# How a small protein grips the edge strand of S-adenosylmethionine decarboxylase

## The starting design and how it sits

The target is S-adenosylmethionine decarboxylase proenzyme, the precursor of an enzyme in polyamine synthesis; the chain shown may be one domain of it. The binder is a 91-residue miniprotein.

Target sequence: MYALGTHLLIELKNCNPEILKDLESVKNILVDAAKKANATIISVNFHEFNPFGISGVVVIAESHLTIHTWPEYGFAAVDVFTCGETIKPEIAAQYIIEAFECKVPSIVEMKRGIISHRNEKLPHKVCHEELQVVY

Starting binder sequence: ENAIEWLADHAAEHGMYVEAVKIIYYDEDEGKFKYIVILTVLDKDGNPVYEVIYTGDNLKFENFTASEDEDGDLWLKYKGVDELVKFEKLN

Modelled complex:
Amino acid sequence: MYALGTHLLIELKNCNPEILKDLESVKNILVDAAKKANATIISVNFHEFNPFGISGVVVIAESHLTIHTWPEYGFAAVDVFTCGETIKPEIAAQYIIEAFECKVPSIVEMKRGIISHRNEKLPHKVCHEELQVVY
Amino acid sequence: ENAIEWLADHAAEHGMYVEAVKIIYYDEDEGKFKYIVILTVLDKDGNPVYEVIYTGDNLKFENFTASEDEDGDLWLKYKGVDELVKFEKLN
Repeated sequence: MYALGTHLLIELKNCNPEILKDLESVKNILVDAAKKANATIISVNFHEFNPFGISGVVVIAESHLTIHTWPEYGFAAVDVFTCGETIKPEIAAQYIIEAFECKVPSIVEMKRGIISHRNEKLPHKVCHEELQVVY
Repeated sequence: ENAIEWLADHAAEHGMYVEAVKIIYYDEDEGKFKYIVILTVLDKDGNPVYEVIYTGDNLKFENFTASEDEDGDLWLKYKGVDELVKFEKLN
């Protein structure tokens, strides 16, 4: 991987408003999305606003998922930020789109922290009697 | 070597940076998802100096390669597509 992280900005347009206003549904969807993406969950924090709307965060190892819902517009804004090679943010995104019954999704994917690896260390030669390094 | 890796190494030699963005949206008129990839090289002060916009279907970052010609122009190629796309020089 040539970037430190992958950041998905997800516009969930034309979702089911009954799901968007339900605190337990929104929380469970994000938690399950993190699990399906192979993320390790550290903590969760979700808040329900009056009369509608939910803001929440799922903190995962070295990253996060976040959401803000506007049930009155059938809309949610989601962040999926992942680091490393083992977490599959696209799996989380697809699950979230389906679980909210979103009809008009869009995604902006940004690679975060693009860095050069040109100066990686060369392999060290090992004992020639038992191991050989072929260059 | 994919385009982002190549650009990162090339940019680092000159104290420059690379940004990579992919936009995926549903086009209701065509009934399918559309993809836009934008690769930007920025100078040491954060100003864009090269940029390419590539539109297509099912685009994946790892399928791009980048190159520099003898005039110093930057080019982008997508796996399985013969035509190269030239980076726009912004400064």

All the structures here, and every gain or loss in binding described, come from a prediction model; none has been measured at the bench.

In the model, the binder's first strand runs alongside the target strand from Lys103 to Lys111. Binder residues Ala20, Lys22 and Ile24 make backbone hydrogen bonds with target residues Lys111, Glu109 and Ile107. Lys22 also forms a salt bridge with Glu109, and Phe33, from the second strand, rests on Pro105. The binder's first helix covers a different patch: Ile4 and Glu5 lie against target Tyr2, Asp9 hydrogen-bonds to Ser116, and Glu13 pairs with Arg118. Phe61, in a loop, leans on Glu109 and Lys111.

Each mutant below alters the parent sequence, meaning the best design so far. The starting design is the first parent.

## The helix start and the paired strands

The first mutant carries valine in place of Ile4 and histidine in place of Phe33. With both introduced, the predicted affinity of the binder for the target falls, and the parent sequence stays as it was. Val4 still packs against target Tyr2 and Ile114, as isoleucine did. At position 33, phenylalanine's firm contact with target Pro105 shrinks to a slight touch. Histidine's greater polarity may suit that proline less well, though the pair of mutations leaves the blame unassigned.

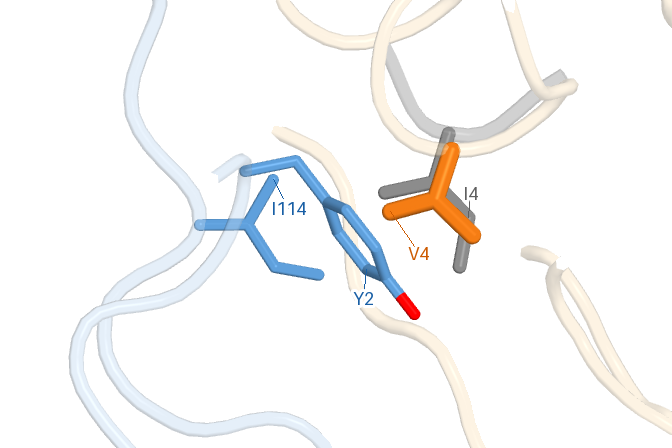
Valine (orange) in place of Ile4 (gray), with target residues Tyr2 and Ile114 in blue. Here and below, any dashes link polar atoms that lie close in one sampled model; the text follows the consensus of the predictions, so the two can differ.

The next mutant has valine in place of Glu19 and tryptophan in place of Lys22. Swap in this pair and the binder ends up much weaker by prediction, so it is not carried forward. In the parent, Lys22 packs on target Glu109 and forms a salt bridge with it, while Glu19 only grazes Ile114. The mutant gives no reliable bound arrangement, so its new contacts cannot be read. Tryptophan cannot supply lysine's positive charge opposite Glu109, which is a plausible part of the loss.

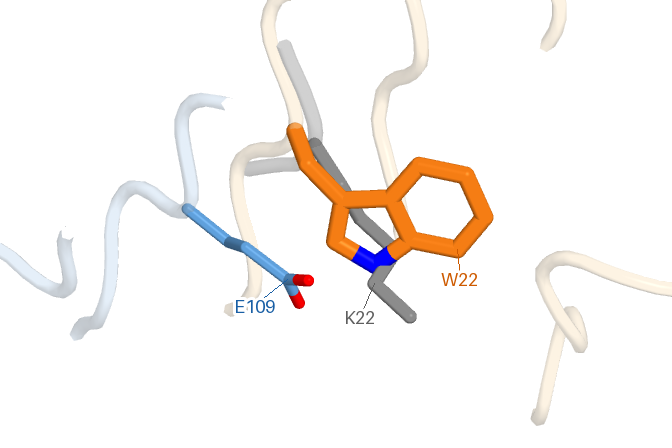
Tryptophan in place of Lys22, laid onto the earlier design's pose, with target residue Glu109.

Next come tyrosine in place of Asp9 and methionine in place of Glu28. For this binder, the two together are predicted to be roughly binding-neutral, and the parent sequence is kept. Asp9 had hydrogen-bonded to target Ser116 and packed on Arg118; Tyr9 keeps only the packing. In the loop, Glu28's light touch on target Val104 becomes an equally light one on Lys103. The retained contact with Arg118 may offset the lost hydrogen bond.

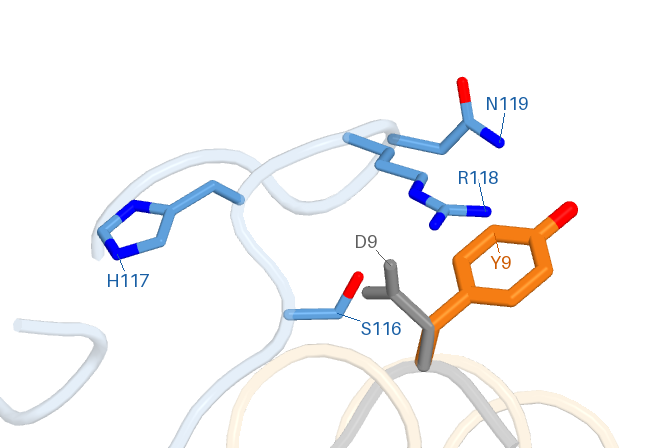
Tyrosine in place of Asp9, with target residues Ser116, His117, Arg118 and Asn119.

## Along the first strand, then back to the helix

This mutant combines threonine in place of Ile24 with tyrosine in place of Trp75. Compared with the parent sequence, it shows almost no change in predicted affinity, and it is set aside. Position 24 keeps its backbone hydrogen bond with target Ile107, which is no surprise, since that bond does not involve the side chain. Residue 75 has no steady contact with the target before or after. Neighboring binder residues Ile23 and Glu28 gain packing on Val108 and Val104.

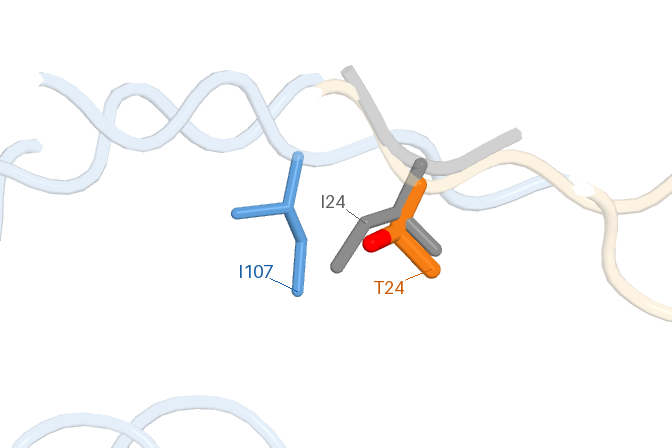
Threonine in place of Ile24, with target residue Ile107.

What is modeled next is leucine in place of Ala20 and leucine in place of Tyr25, and together they appear to impair binding to the target severely. The parent sequence remains. Leu20 keeps both the backbone hydrogen bond and the packing that Ala20 had with target Lys111. Leu25 still touches Ser106 lightly but loses tyrosine's slight contact with Pro105, while Ile23 gains packing on Val108. Such small changes do not explain so large a predicted drop.

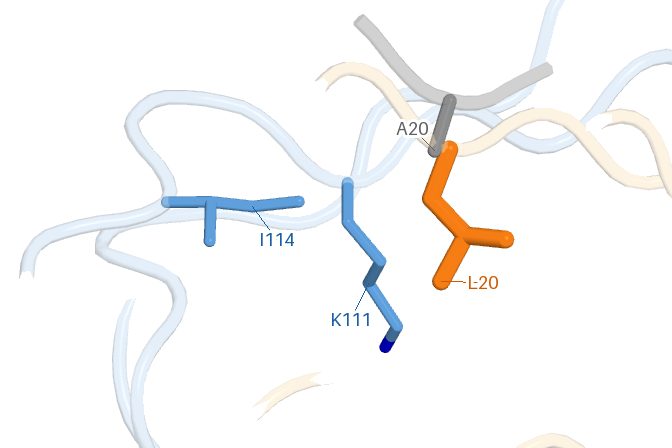
Leucine in place of Ala20, with target residues Lys111 and Ile114.

A single mutation follows: glutamate in place of Ile4. With it introduced, the predicted affinity of the binder falls, and the parent sequence stands. Ile4 had packed on both Tyr2 and Ile114 of the target; Glu4 keeps Ile114 and loses Tyr2. Because nothing else changes in the sequence, the effect belongs to this position. A charged side chain is probably a poor substitute for a greasy one against these residues.

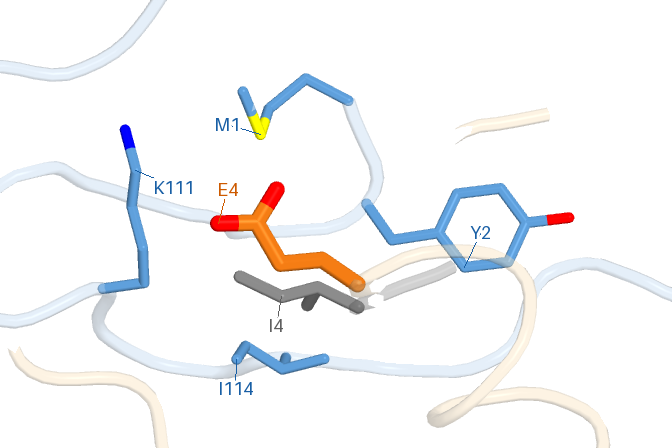
Glutamate in place of Ile4, with target residues Met1, Tyr2, Lys111 and Ile114.

## The helix face toward Arg118 and Lys121

Now aspartate replaces Ala12 and lysine replaces Val81. Swap in both and the binder ends up stronger by prediction, so this mutant becomes the parent sequence. Ala12 had only brushed target Ser116. Asp12 packs on that serine and forms a salt bridge with Arg118, while the neighboring Asp9 gains a salt bridge with Lys121. Residue 81 has no steady target contact in either version. Added negative charge facing a basic patch is the likely benefit, although the mutations were not separated.

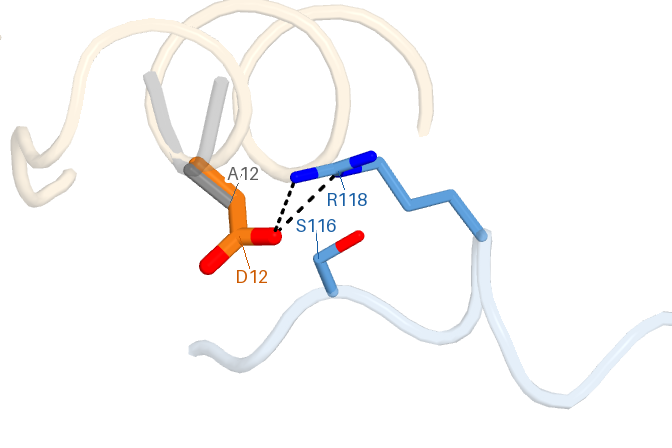
Aspartate in place of Ala12, with target residues Ser116 and Arg118.

The following mutant puts alanine in place of Asp12, undoing that change, and proline in place of Tyr26. For this binder, the combination is predicted to make little difference to binding, and the parent sequence, with Asp12, is retained. Ala12 slips back to a light touch on Ser116 and loses the salt bridge with Arg118. Asp9, however, now pairs with Arg118 instead of Lys121, which may compensate. Pro26 touches Val104, Pro105 and Ser106 only lightly. The result leaves the value of Asp12 uncertain.

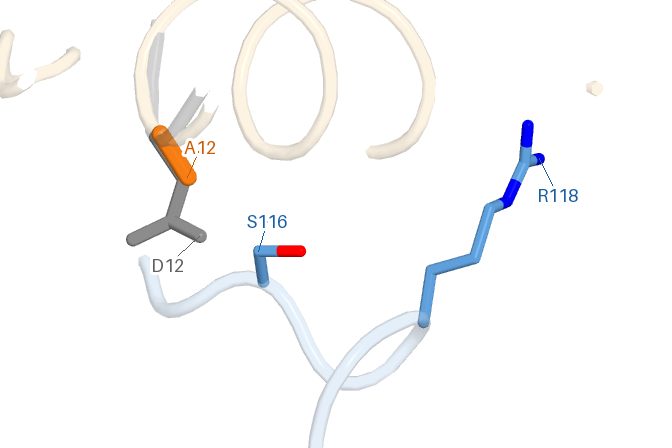
Alanine in place of Asp12, with target residues Ser116 and Arg118.

Here lysine stands in place of Asp9 and asparagine in place of Lys22. Compared with the parent sequence, the pair brings a predicted loss in affinity and is dropped. Asp9 had hydrogen-bonded to Ser116 and to the backbone of Arg118, packed on Arg118 and paired with Lys121; Lys9 merely grazes Ser116. Asn22 keeps the backbone hydrogen bond with target Glu109 and adds a side-chain one, but loses the salt bridge. Both mutations remove a pairing of opposite charges, a reasonable explanation for the loss.

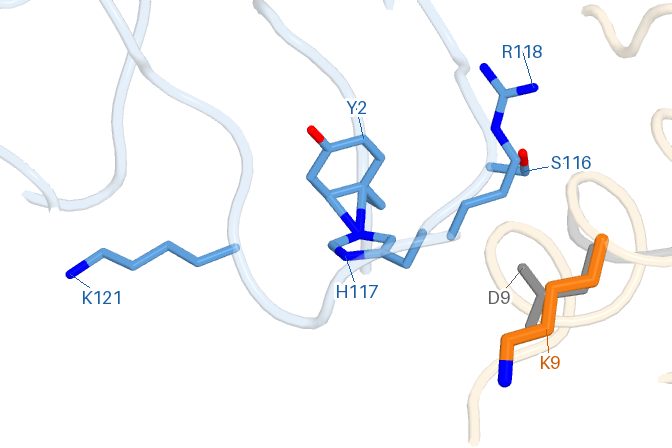
Lysine in place of Asp9, with target residues Tyr2, Ser116, His117, Arg118 and Lys121.

## Around the target's first residues

The mutant modeled here has threonine in place of Ile4 and leucine in place of Glu5, and it appears to impair binding to the target. The parent sequence is unchanged. Thr4 still packs on Ile114 and adds Met1; Leu5 keeps Tyr2 and adds His117. Meanwhile, Asp9 gains a hydrogen bond to His117 but gives up its salt bridge with Lys121. That lost charge pairing may outweigh the extra packing, though the two mutations cannot be told apart.

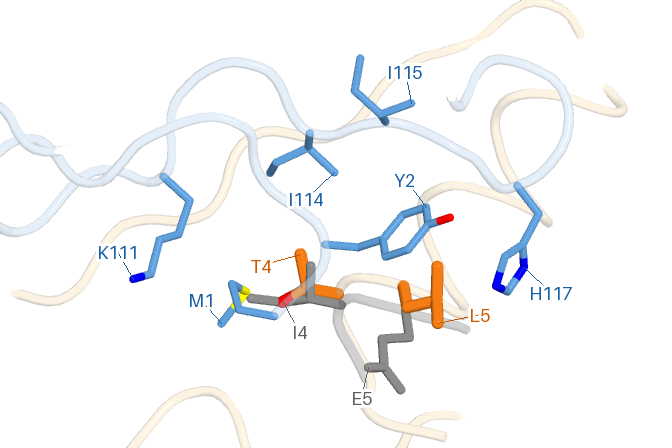
Threonine in place of Ile4 and leucine in place of Glu5, with target residues Met1, Tyr2, Lys111, Ile114, Ile115 and His117.

Asparagine in place of Glu5 is tested alone. With it introduced, the predicted affinity of the binder for the target rises, and this mutant becomes the parent sequence. Glu5 had only packed on Tyr2. Asn5 packs on Met1 as well, and its side chain hydrogen-bonds to the backbone of Tyr2. Ile4 and Phe61 also gain contact with Met1. A neutral, polar side chain that can hydrogen-bond to backbone seems well matched to this spot.

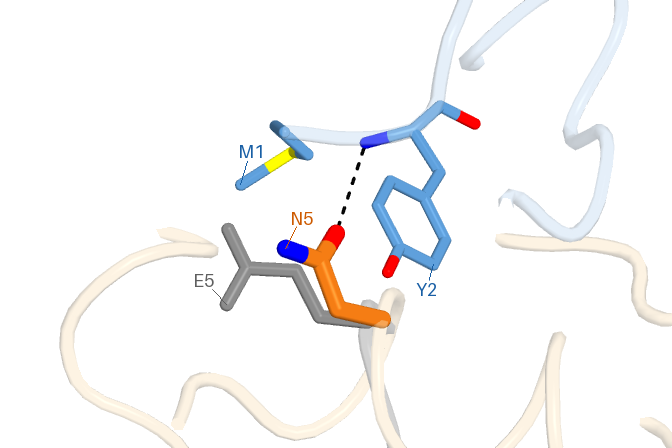
Asparagine in place of Glu5, with target residues Met1 and Tyr2.

Another single mutation puts arginine in place of Lys60, in a loop. Swap it in and the binder ends up binding about as well as the parent sequence, by prediction, so the parent is kept. Neither side chain has a steady contact with the target, and both carry a positive charge. Little change is what one would expect.

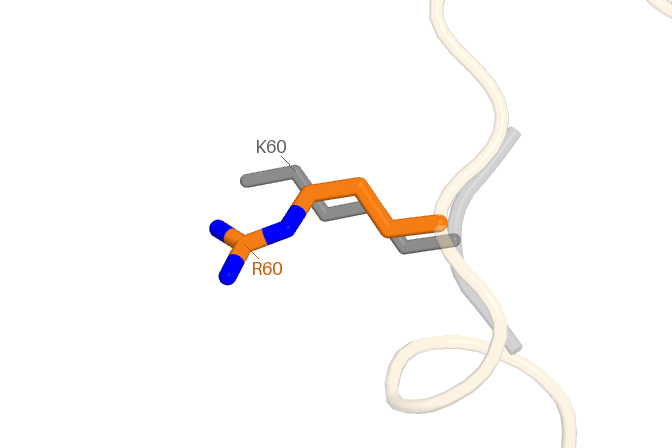
Arginine in place of Lys60, with no target residue close enough to be drawn.

## Asp9 and its surroundings

Alanine in place of Asp9 comes together with leucine in place of Ile23. For this binder, the pair is predicted to hinder binding strongly, and the parent sequence holds. Asp9 had hydrogen-bonded to Tyr2 and Ser116 and packed on Tyr2 and Arg118; Ala9 retains only Arg118. Leu23 packs on Val108, which Ile23 had just touched. Nearby, Asn5 loses its hydrogen bond to the Tyr2 backbone and its packing on Met1. Alanine has no polar group to replace aspartate's hydrogen bonds, a likely contributor.

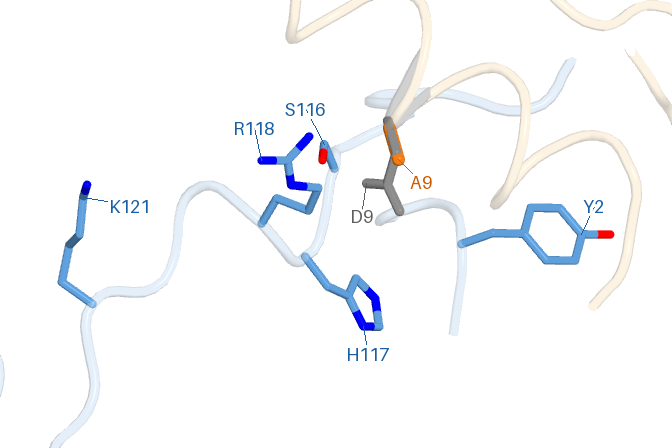
Alanine in place of Asp9, with target residues Tyr2, Ser116, His117, Arg118 and Lys121.

Tyrosine in place of Phe33 is next, joined by isoleucine in place of Lys60. Compared with the parent sequence, there is next to no change in predicted affinity, and the mutant is not adopted. Tyr33 still packs on target Pro105, so the aromatic contact survives the added hydroxyl. Residue 60 makes no steady contact in either form. Glu62 picks up packing on Met1, without a visible benefit.

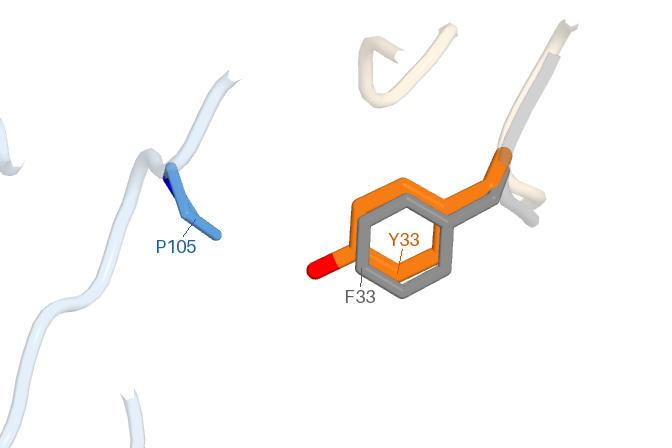
Tyrosine in place of Phe33, with target residue Pro105.

The mutant modeled now has glutamate in place of Asp9 and isoleucine in place of Val21, and it appears to impair binding to the target badly. The parent sequence stays. Glu9 packs on Ser116 but loses the hydrogen bonds to Tyr2 and Ser116 and the packing on Tyr2 and Arg118. Asn5 again loses its hold on Met1 and the Tyr2 backbone. Residue 21 touches the same target residues lightly as before. Glutamate keeps the charge but is longer, so size may matter here as well as charge.

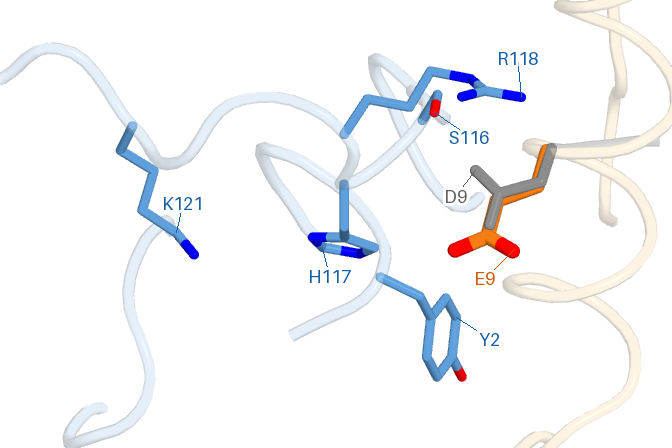
Glutamate in place of Asp9, with target residues Tyr2, Ser116, His117, Arg118 and Lys121.

## The loops and the far end of the strand

Leucine in place of Glu28 and lysine in place of Phe61 form the next mutant. With them introduced, the predicted affinity of the binder falls sharply, and the parent sequence is kept. Phe61 had packed on Met1, Glu109 and Lys111 of the target. Lys61 keeps Met1 and Lys111, loses Glu109, and brings its positive charge close to that of Lys111. This repulsion is a likely cost. Residue 28 has no steady contact before or after.

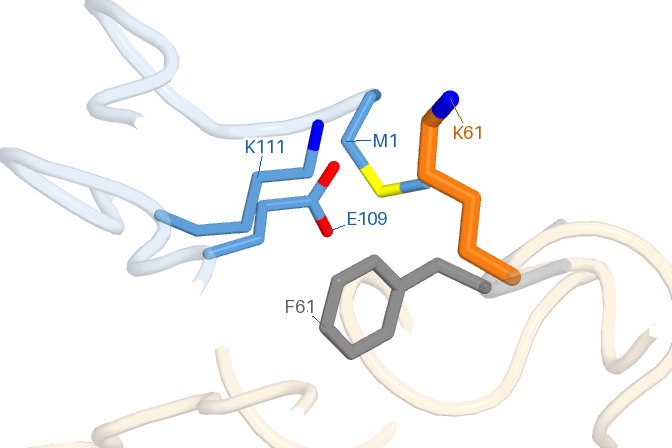
Lysine in place of Phe61, with target residues Met1, Glu109 and Lys111.

The next mutant returns glutamate in place of Asn5 and adds tyrosine in place of Phe33. Swap in both and the binder ends up weaker by prediction, so Asn5 and Phe33 remain. Glu5 still packs on Tyr2 but loses Met1 and the hydrogen bond to the Tyr2 backbone. Ala8 and Asp9 also lose packing on Tyr2, and Tyr33 only grazes Pro105. Losing asparagine's hydrogen bond probably contributes, though position 33 changes too.

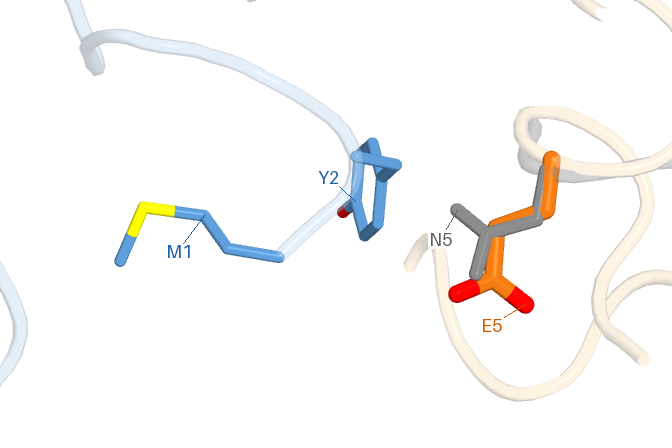
Glutamate in place of Asn5, with target residues Met1 and Tyr2.

Threonine in place of Ile24 now appears with tryptophan in place of Tyr26. For this binder, the combination is predicted to help binding, and it becomes the parent sequence. Thr24 keeps the backbone hydrogen bond with Ile107. Tyr26 had only brushed Pro105; Trp26 packs on Val104 and Pro105 and gains a backbone hydrogen bond with Pro105. Tyr25 and Glu28 also pick up packing on Ser106 and Val104. Tryptophan's large aromatic surface is a plausible source of the gain, but the pair was not split.

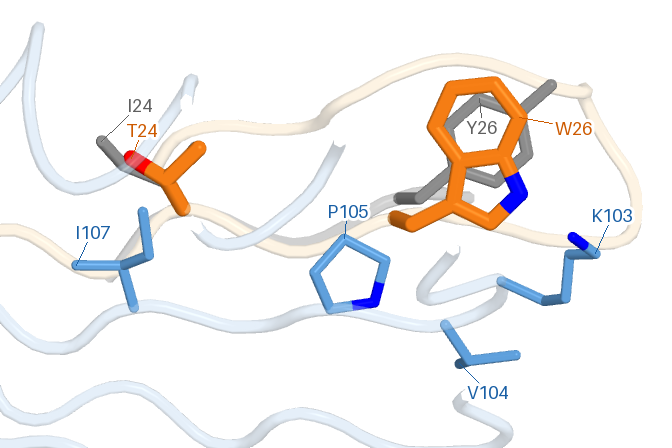
Tryptophan in place of Tyr26 and threonine in place of Ile24, with target residues Lys103, Val104, Pro105 and Ile107.

## The finished design

That last mutant is the best of the run. It differs from the starting design by asparagine at 5, aspartate at 12, threonine at 24, tryptophan at 26 and lysine at 81, and its predicted affinity is far higher.

Final binder sequence: ENAINWLADHADEHGMYVEAVKITYWDEDEGKFKYIVILTVLDKDGNPVYEVIYTGDNLKFENFTASEDEDGDLWLKYKGKDELVKFEKLN

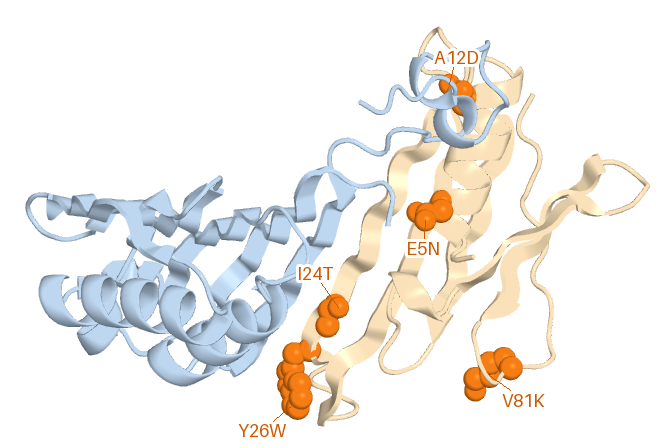
The whole final complex, with the target in pale blue, the binder in pale orange, and the side chains that differ from the start as orange spheres.

## What this target wants from a binder

The predictions favor a binder that pairs its edge strand with target residues 105 to 111 and lays a helix over Tyr2, Ser116 and Arg118.

At position 4, they favor a greasy side chain: glutamate alone costs affinity. Valine and threonine appear only in weaker pairs, so their own effects remain open. At position 5, asparagine has the clearest support. It helps on its own, and the mutant that reverts it is weaker, though that one also changes Phe33.

On the helix face toward Arg118 and Lys121, negative charge looks useful. Aspartate at 9 is the safest choice: lysine, alanine and glutamate there all come with losses, each beside a second mutation, whereas tyrosine was tolerated in the starting design. Aspartate at 12 arrived with a gain, yet removing it alongside another change cost little, so its worth is unsettled.

On the strand, lysine at 22 suits Glu109, and both mutants lacking it are weaker, again in pairs. Tryptophan at 26 is promising against Val104 and Pro105. Threonine at 24 seems tolerated, since an earlier pair containing it was neutral. Position 33 favors an aromatic ring on Pro105; phenylalanine is the safe option, and tyrosine looks acceptable when it keeps that packing.

In the loop, an aromatic residue at 61 is preferable to lysine, which sits poorly beside Lys111. More broadly, the predictions advise against positive charge near Lys111, Arg118 and Lys121, and against giving up the charge pairing with Glu109. Position 60, which lies away from the target, offers little to gain.